Interviewer: The site on this target, a barstar (barnase inhibitor) domain-containing protein from Pseudoalteromonadaceae, mixes acidic side chains with aromatic and aliphatic ones. A binder has to cover greasy surface while compensating charged groups for the water they lose. Ours is an 84-residue minibinder.

The target sequence is: MALDLHIMENGQPKEWIYAIDSERWSLFNEAFEIFKAKTGLVIDQYSDTKFSSGLQNLIDILNSVAPQYGNSADLFSEFISVLESAESNGKNVIFVGD

The starting binder is: NSQSLADKNLTPSQRFIYKEFEPMHRALRKQGLLDLLLEFKRKGRKLVKKSPKLSFSKVQKKAKKMVKKMKKKFRKAVAAKAAQ

Folding the sequences together gives this model.
Amino acid sequence: MALDLHIMENGQPKEWIYAIDSERWSLFNEAFEIFKAKTGLVIDQYSDTKFSSGLQNLIDILNSVAPQYGNSADLFSEFISVLESAESNGKNVIFVGD
Amino acid sequence: NSQSLADKNLTPSQRFIYKEFEPMHRALRKQGLLDLLLEFKRKGRKLVKKSPKLSFSKVQKKAKKMVKKMKKKFRKAVAAKAAQ
């Protein structure tokens, strides 16, 4: 079980770019709760979340919380790098849950 | 309390479905078979939604049948990649 990230075109998942395994969910959950509090958008393991905007907000939140997770810095950097690449290329993304 | 929605609210049937499917999800990702992965996730979501109306025994049989069918598609897709 994982949250799969795809490039999104016309509301449809295209190229797969990353996966958040269920074992890693607890690592990013705080960032997702802050994102929900700021934007109202829920990122959930069991549903889809479409990003036509607001991806930079998620990137910023991930960067702000990452120092608190010390030894997991590589995992935060990995996830942030994928999102930054999509953002810098002007791509929309979809998080596909189960 | 809202943060407990995902995992803590899974029924026994839902936990069984996700656990039964996990090896195939991993295999599909590893092979880059992303159209099949999306198909399997979407079909799995339908079974999860129907599961409250089904007995646990019936959920187990349906989940195992879905994995068996996807294993057949997986083997064909992997063989097709190897033959190119």

How do they meet?

Designer: Every structure and binding outcome here comes from computation rather than measurement. In a binder loop, D7 hydrogen-bonds to target Y46 and L10 rests against it. On helix 1, Y18 lies against target M1, Y46 and D98, while R26 and R29 form salt bridges with target D21 and D4, respectively. Binder E22 sits near the like-charged D21.

On helix 2, L34 meets target W16, and L38 meets target P13 and V96. Binder K41 pairs with target D4 and D98 and hydrogen-bonds to the backbone of A2 and V96. Binder R45 pairs with target D48 and bonds to the backbone of G97.

Interviewer: Is the L34W variant a stronger binder?

Designer: Yes, it is predicted to be stronger, and it becomes the running best. The leucine on helix 2 touches target W16, whereas tryptophan reaches both E15 and W16. The pose also shifts, and binder R29 gains contact with target W16. The broad ring probably helps by covering more surface, though the shift may contribute too.

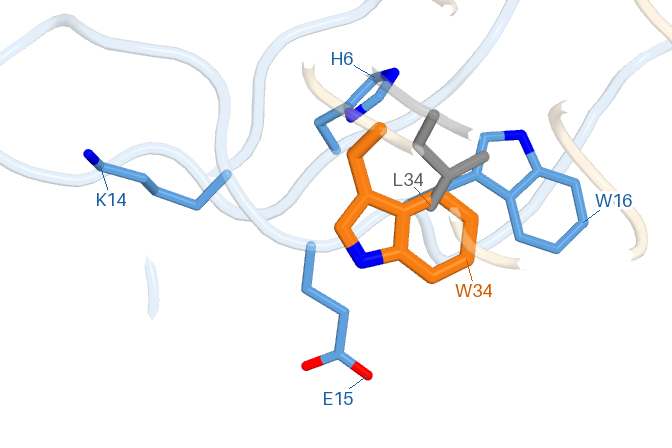
Binder swap L34W is shown with the old side chain gray, the new one orange, and target H6, K14, E15 and W16 blue. Each close-up shows one of several predicted models, with close polar atoms joined by dashes; the text counts only contacts that most of the models share.

Interviewer: Would you expect R29Y/L38V to change the stability of the complex?

Designer: Yes, the complex is likely destabilised severely, so neither swap is kept. In the running best, binder R29 pairs with target D4 and leans on W16, while binder L38 fits against target H6, P13 and V96. The variant has no reliable bound arrangement. Tyrosine removes a positive charge and valine shortens a hydrophobic side chain, so either or both could be responsible.

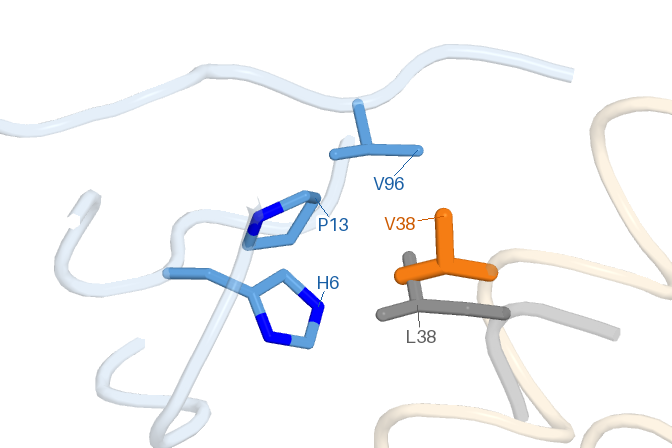
The L38V swap of R29Y/L38V is shown with target H6, P13 and V96.

Interviewer: I only have budget for variants that improve binding. Does K41R qualify?

Designer: It doesn't; predicted binding drops sharply, and lysine stays. From helix 2, K41 bridges to target D4 and D98 and donates hydrogen bonds to the backbone of A2 and V96. Arginine preserves the charge, yet the binder can no longer be placed with confidence. I infer that its wide, flat guanidinium group fits poorly among oxygens that suit lysine's compact ammonium tip.

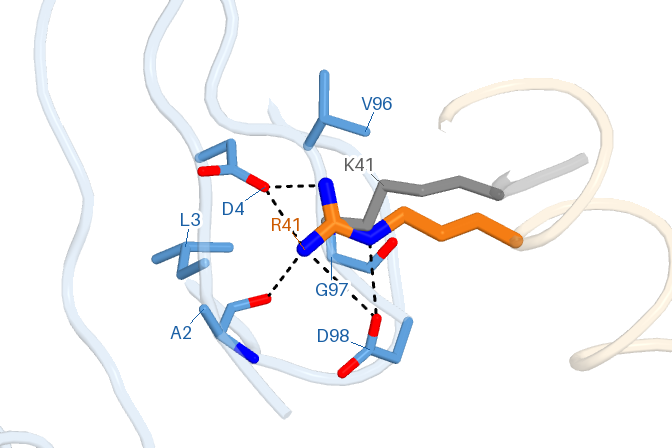
Binder swap K41R is shown with target A2, D4, V96 and D98.

Interviewer: Does K41D alter how well the binder holds onto the target?

Designer: Yes, the modelled hold is greatly reduced, and the running best stands. No dependable pose emerges to replace lysine's network. Aspartate is shorter, cannot donate those backbone hydrogen bonds, and would bring negative charge toward target D4 and D98, probably turning attraction into repulsion.

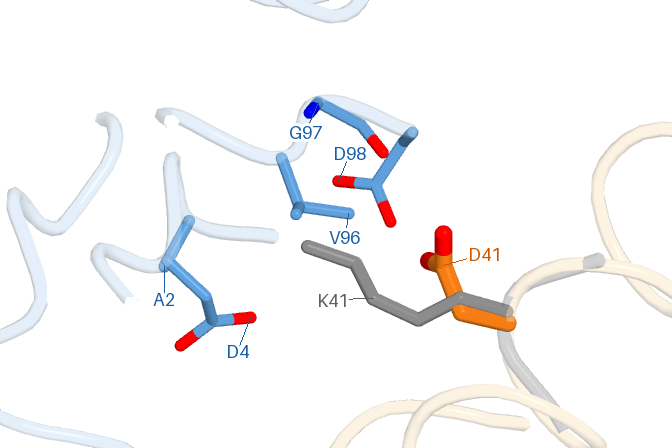
The K41D variant is laid onto the earlier pose beside target A2, D4, V96 and D98.

Interviewer: If the binder carried A6S, would its binding get stronger?

Designer: Yes, it is expected to get stronger, and A6S joins L34W in the running best. Alanine in this loop has no steady contact with the target, and serine only grazes target Y46. A hydroxyl may suit a loop exposed to water, but so faint a contact doesn't explain the gain.

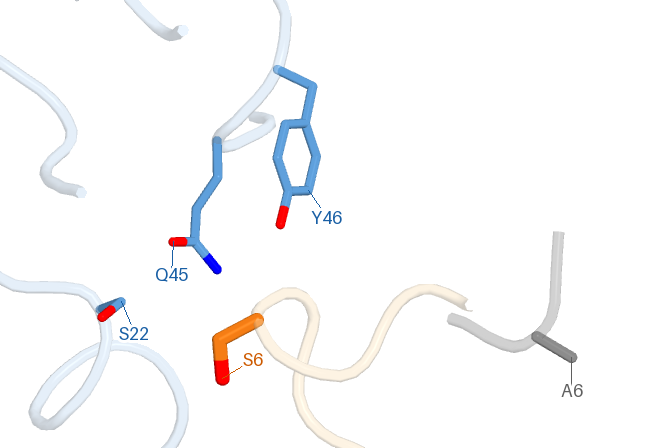
Binder swap A6S is shown near target S22, Q45 and Y46, with the old binder laid onto the new pose.

Interviewer: Is the Y18K variant a stronger binder?

Designer: No, it is predicted to be weaker, so tyrosine remains. On helix 1, Y18 lies against target M1, Y46 and D98. Lysine still reaches M1 and Y46 but loses D98, despite their opposite charges. A flexible chain apparently fills this space less well than a flat ring.

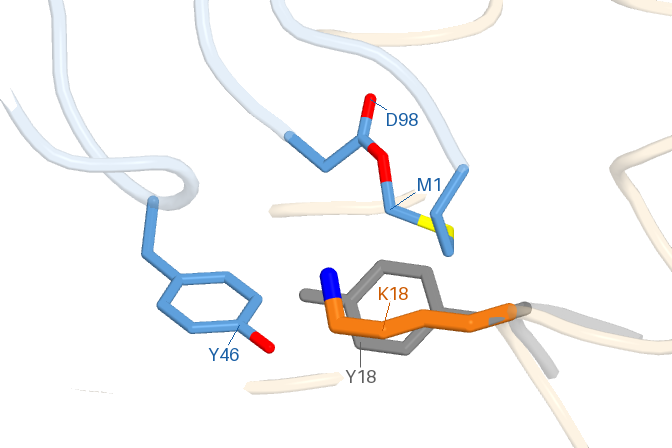
Binder swap Y18K is shown with target M1, Y46 and D98.

Interviewer: Would you expect K41L to stabilise or destabilise the complex?

Designer: It is likely destabilised by a wide margin, and the swap is dropped. No trustworthy docking is found. Leucine could mimic some of the packing lysine makes against target D98, but it offers nothing for the salt bridges or backbone hydrogen bonds. That suggests the charged tip matters.

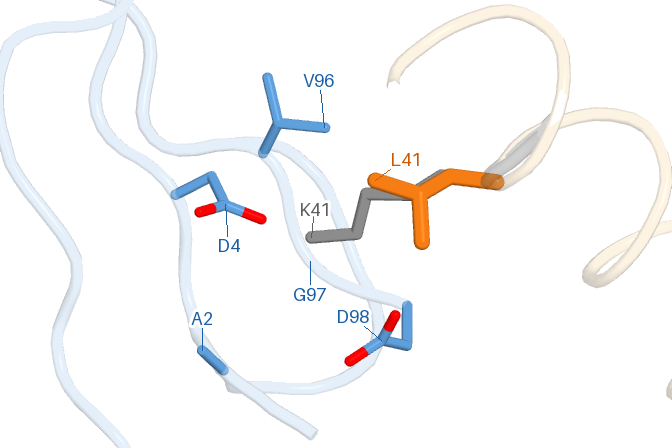
The K41L variant is laid onto the earlier pose beside target A2, D4, V96 and D98.

Interviewer: On a budget reserved for better binders, does K41I qualify?

Designer: It doesn't; computed binding falls steeply, leaving the running best unchanged. The binder's placement is again uncertain. Isoleucine, like leucine, has no polar group, and covering target D4 and D98 with hydrocarbon would probably strip away their water without supplying a partner.

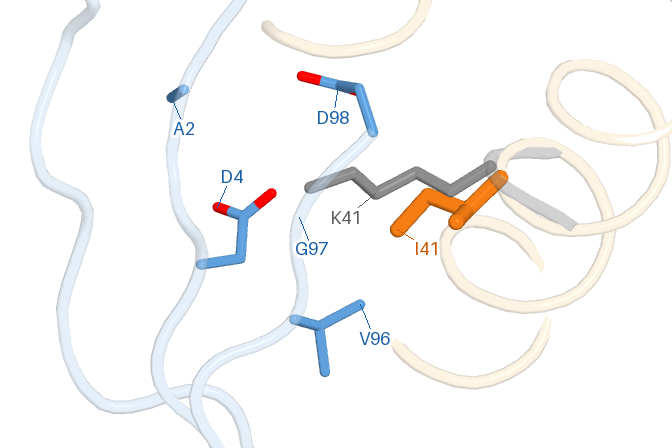
The K41I variant is overlaid on the earlier pose with target A2, D4, V96 and D98.

Interviewer: Does L38I affect the binder's hold on the target?

Designer: Yes, the predicted hold is reduced, so leucine stays. Isoleucine at this helix 2 position keeps target H6 and P13 but loses V96. A salt bridge appears between binder R42 and target D48 without making up the difference. Since the two side chains are isomers, shape is the likely issue: leucine branches farther from the backbone, which may help it reach V96.

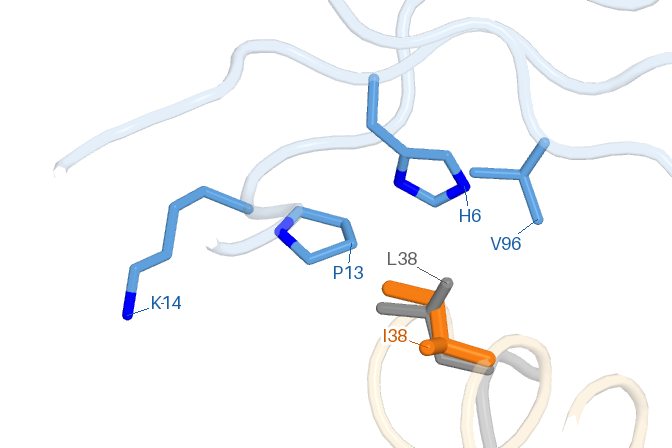
Binder swap L38I is shown with target H6, P13, K14 and V96.

Interviewer: If the binder carried W34F, would it bind more strongly?

Designer: Yes, in the prediction it would, and the running best now carries F34 with S6. Phenylalanine keeps the contact with target W16 and gives up the one with E15, so touching E15 appears dispensable. Both rings improve on what they replace, which suggests that W16 favors an aromatic neighbor. The contacts don't show why the smaller ring does better.

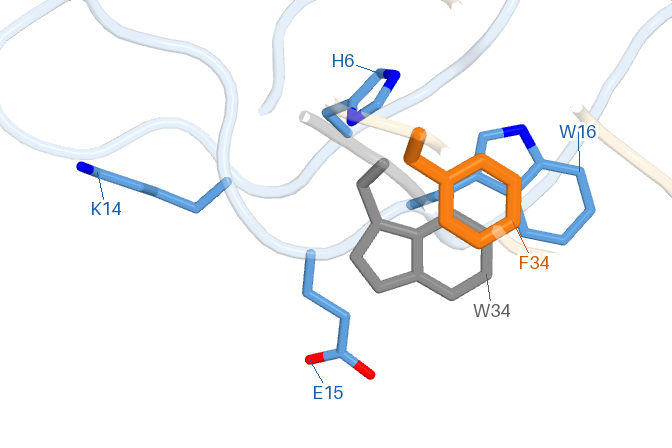
Binder swap W34F is shown with target H6, K14, E15 and W16.

Interviewer: Is the R42H variant a stronger binder?

Designer: No, it is predicted to bind about as well, and it isn't carried forward. Arginine on helix 2 only brushes target P13, and histidine makes no lasting contact. Binder K41 picks up some packing against target G97 to no evident benefit. Position 42 seems peripheral, although it is next to K41 in the sequence.

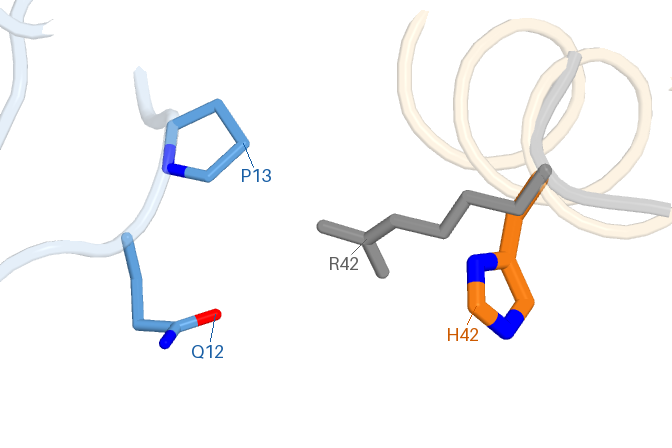
Binder swap R42H is shown with target Q12 and P13.

Interviewer: What would you expect K41L/R45V to do to the stability of the complex?

Designer: The complex is likely much less stable, and both swaps are discarded. No convincing bound structure results. Besides removing the K41 network, this variant replaces R45, which pairs with target D48, bonds to the G97 backbone and rests on D98. Valine can make neither polar interaction, but K41L alone is already very damaging, so the cost of R45V can't be separated out.

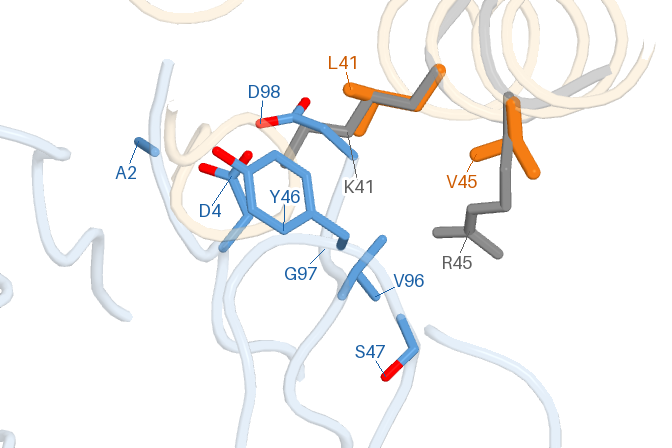
The K41L/R45V variant is laid onto the earlier pose with target A2, D4, Y46, G97 and D98.

Interviewer: If I pay only for improved binding, does R29Q qualify?

Designer: It doesn't; modelled binding goes far down, and arginine is retained. The salt bridge from helix 1 to target D4 disappears, and glutamine merely skims target W16 and A19. Binder R26 gains a bridge to target E23, and binder K41 settles against target D98, but these don't compensate. Position 29 probably needs charge and reach, a reading that also fits R29Y/L38V.

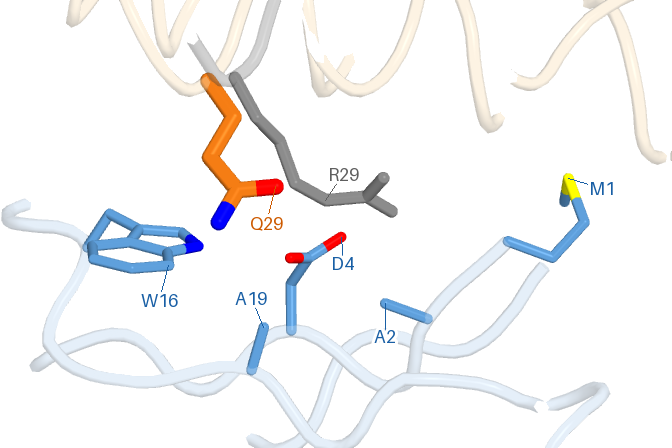
Binder swap R29Q is shown with target D4, W16 and A19.

Interviewer: Does Y18E change how well the binder holds on?

Designer: Yes, the hold is predicted to loosen, so Y18 stays. Glutamate touches target M1 and Y46 and even hydrogen-bonds to Y46, while binder K41 gains packing on target D98. But position 18 loses D98, just as it does with lysine. With either charge faring worse, the missing tyrosine ring is a better common explanation than repulsion.

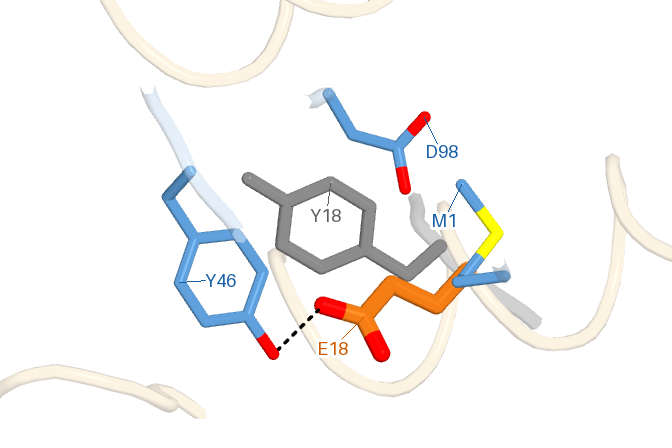
Binder swap Y18E is shown with target M1, Y46 and D98.

Interviewer: If the binder carried R45Y, would binding get stronger?

Designer: No, it is expected to weaken instead, and the swap is set aside. Tyrosine on helix 2 gives up the salt bridge to target D48 and the hydrogen bond to the G97 backbone, making only glancing contact with target Y46 and D98. Binder K41 gains packing against D98, while binder L38 loses target H6. A neutral ring seems a poor substitute for a cation in this acidic area.

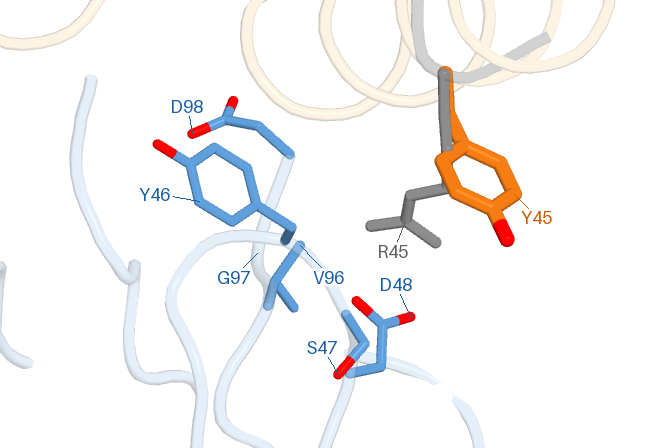
Binder swap R45Y is shown with target Y46, D48, G97 and D98.

Interviewer: Is the M24L/R45K variant a stronger binder?

Designer: Yes, it is computed to be stronger, and both swaps enter the running best. Lysine reproduces arginine's salt bridge to target D48, its backbone bond to G97 and its packing against D98. On helix 1, neither methionine nor leucine at position 24 steadily touches the target. Lysine might fit more comfortably, or leucine might support the binder's fold, but the unchanged contacts don't explain the gain, and neither swap can take the credit alone.

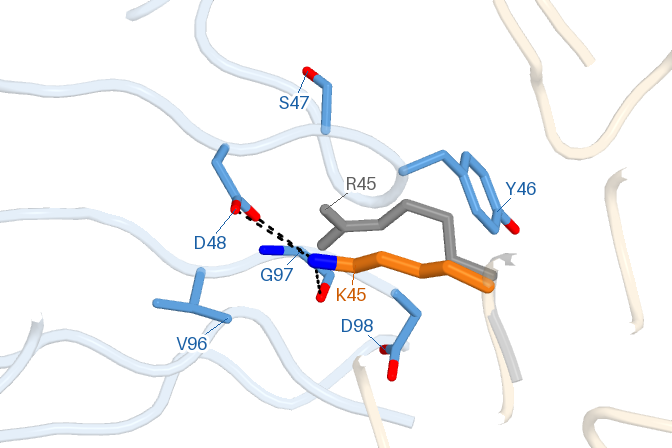
The R45K swap of M24L/R45K is shown with target Y46, D48, G97 and D98.

Interviewer: Would you expect F16Y/F21K to affect the stability of the complex?

Designer: Yes, it is likely destabilised heavily, so both phenylalanines stay. Neither of these helix 1 residues has a consistent target contact, yet the variant yields no credible pose. Direct contacts therefore don't account for the loss. The rings may support the binder's own core, where a hydroxyl or a charge could be disruptive, but I can't tell which swap matters.

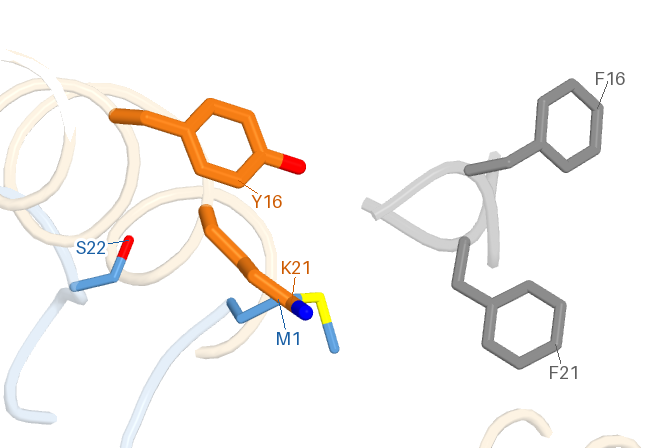
The F16Y/F21K variant is laid onto the earlier pose with target M1 and S22.

Interviewer: Which design comes out best overall?

Designer: The one carrying A6S/M24L/L34F/R45K relative to the start. It is predicted to bind far better than the starting design, and its interface is modelled with confidence.

Its sequence is: NSQSLSDKNLTPSQRFIYKEFEPLHRALRKQGLFDLLLEFKRKGKKLVKKSPKLSFSKVQKKAKKMVKKMKKKFRKAVAAKAAQ

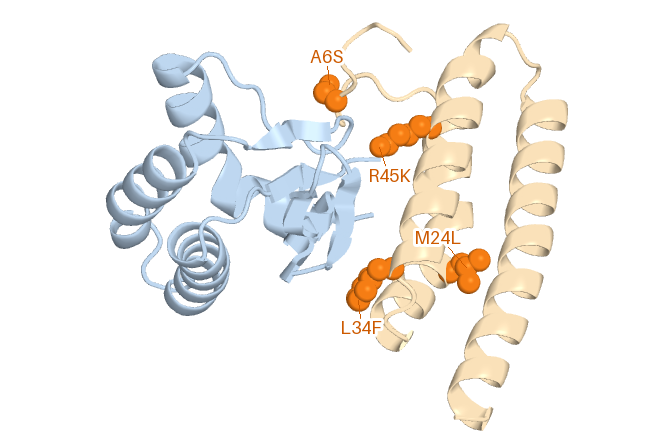
The whole final complex is shown with the target pale blue, the binder pale orange, and the A6S/M24L/L34F/R45K side chains as orange spheres.

Interviewer: What does this target want from a binder?

Designer: The predictions favor precisely placed positive charges. Binder position 41 wants lysine, which joins target D4 and D98 to the backbone of A2 and V96; even arginine fares badly there. Position 29 favors arginine facing target D4, and position 45 accepts lysine or arginine for target D48 and the G97 backbone.

Around those charges, they favor well-shaped packing: tyrosine at 18 against target M1, Y46 and D98, an aromatic ring at 34 against target W16, preferably phenylalanine, and leucine at 38 against target H6, P13 and V96. Serine is preferred to alanine at 6 for unclear reasons. In the final model, binder L5, D7 and L10 also meet target Y46, binder H25 meets target M1, and binder R26 pairs with target D21, though no variant tests them.

The predictions argue against acidic or hydrophobic side chains at 41, removing the charge at 29 or 45, trading the ring at 18 for a charge, and branching close to the backbone at 38. They also caution against making binder F16 and F21 more polar together, even though neither steadily touches the target.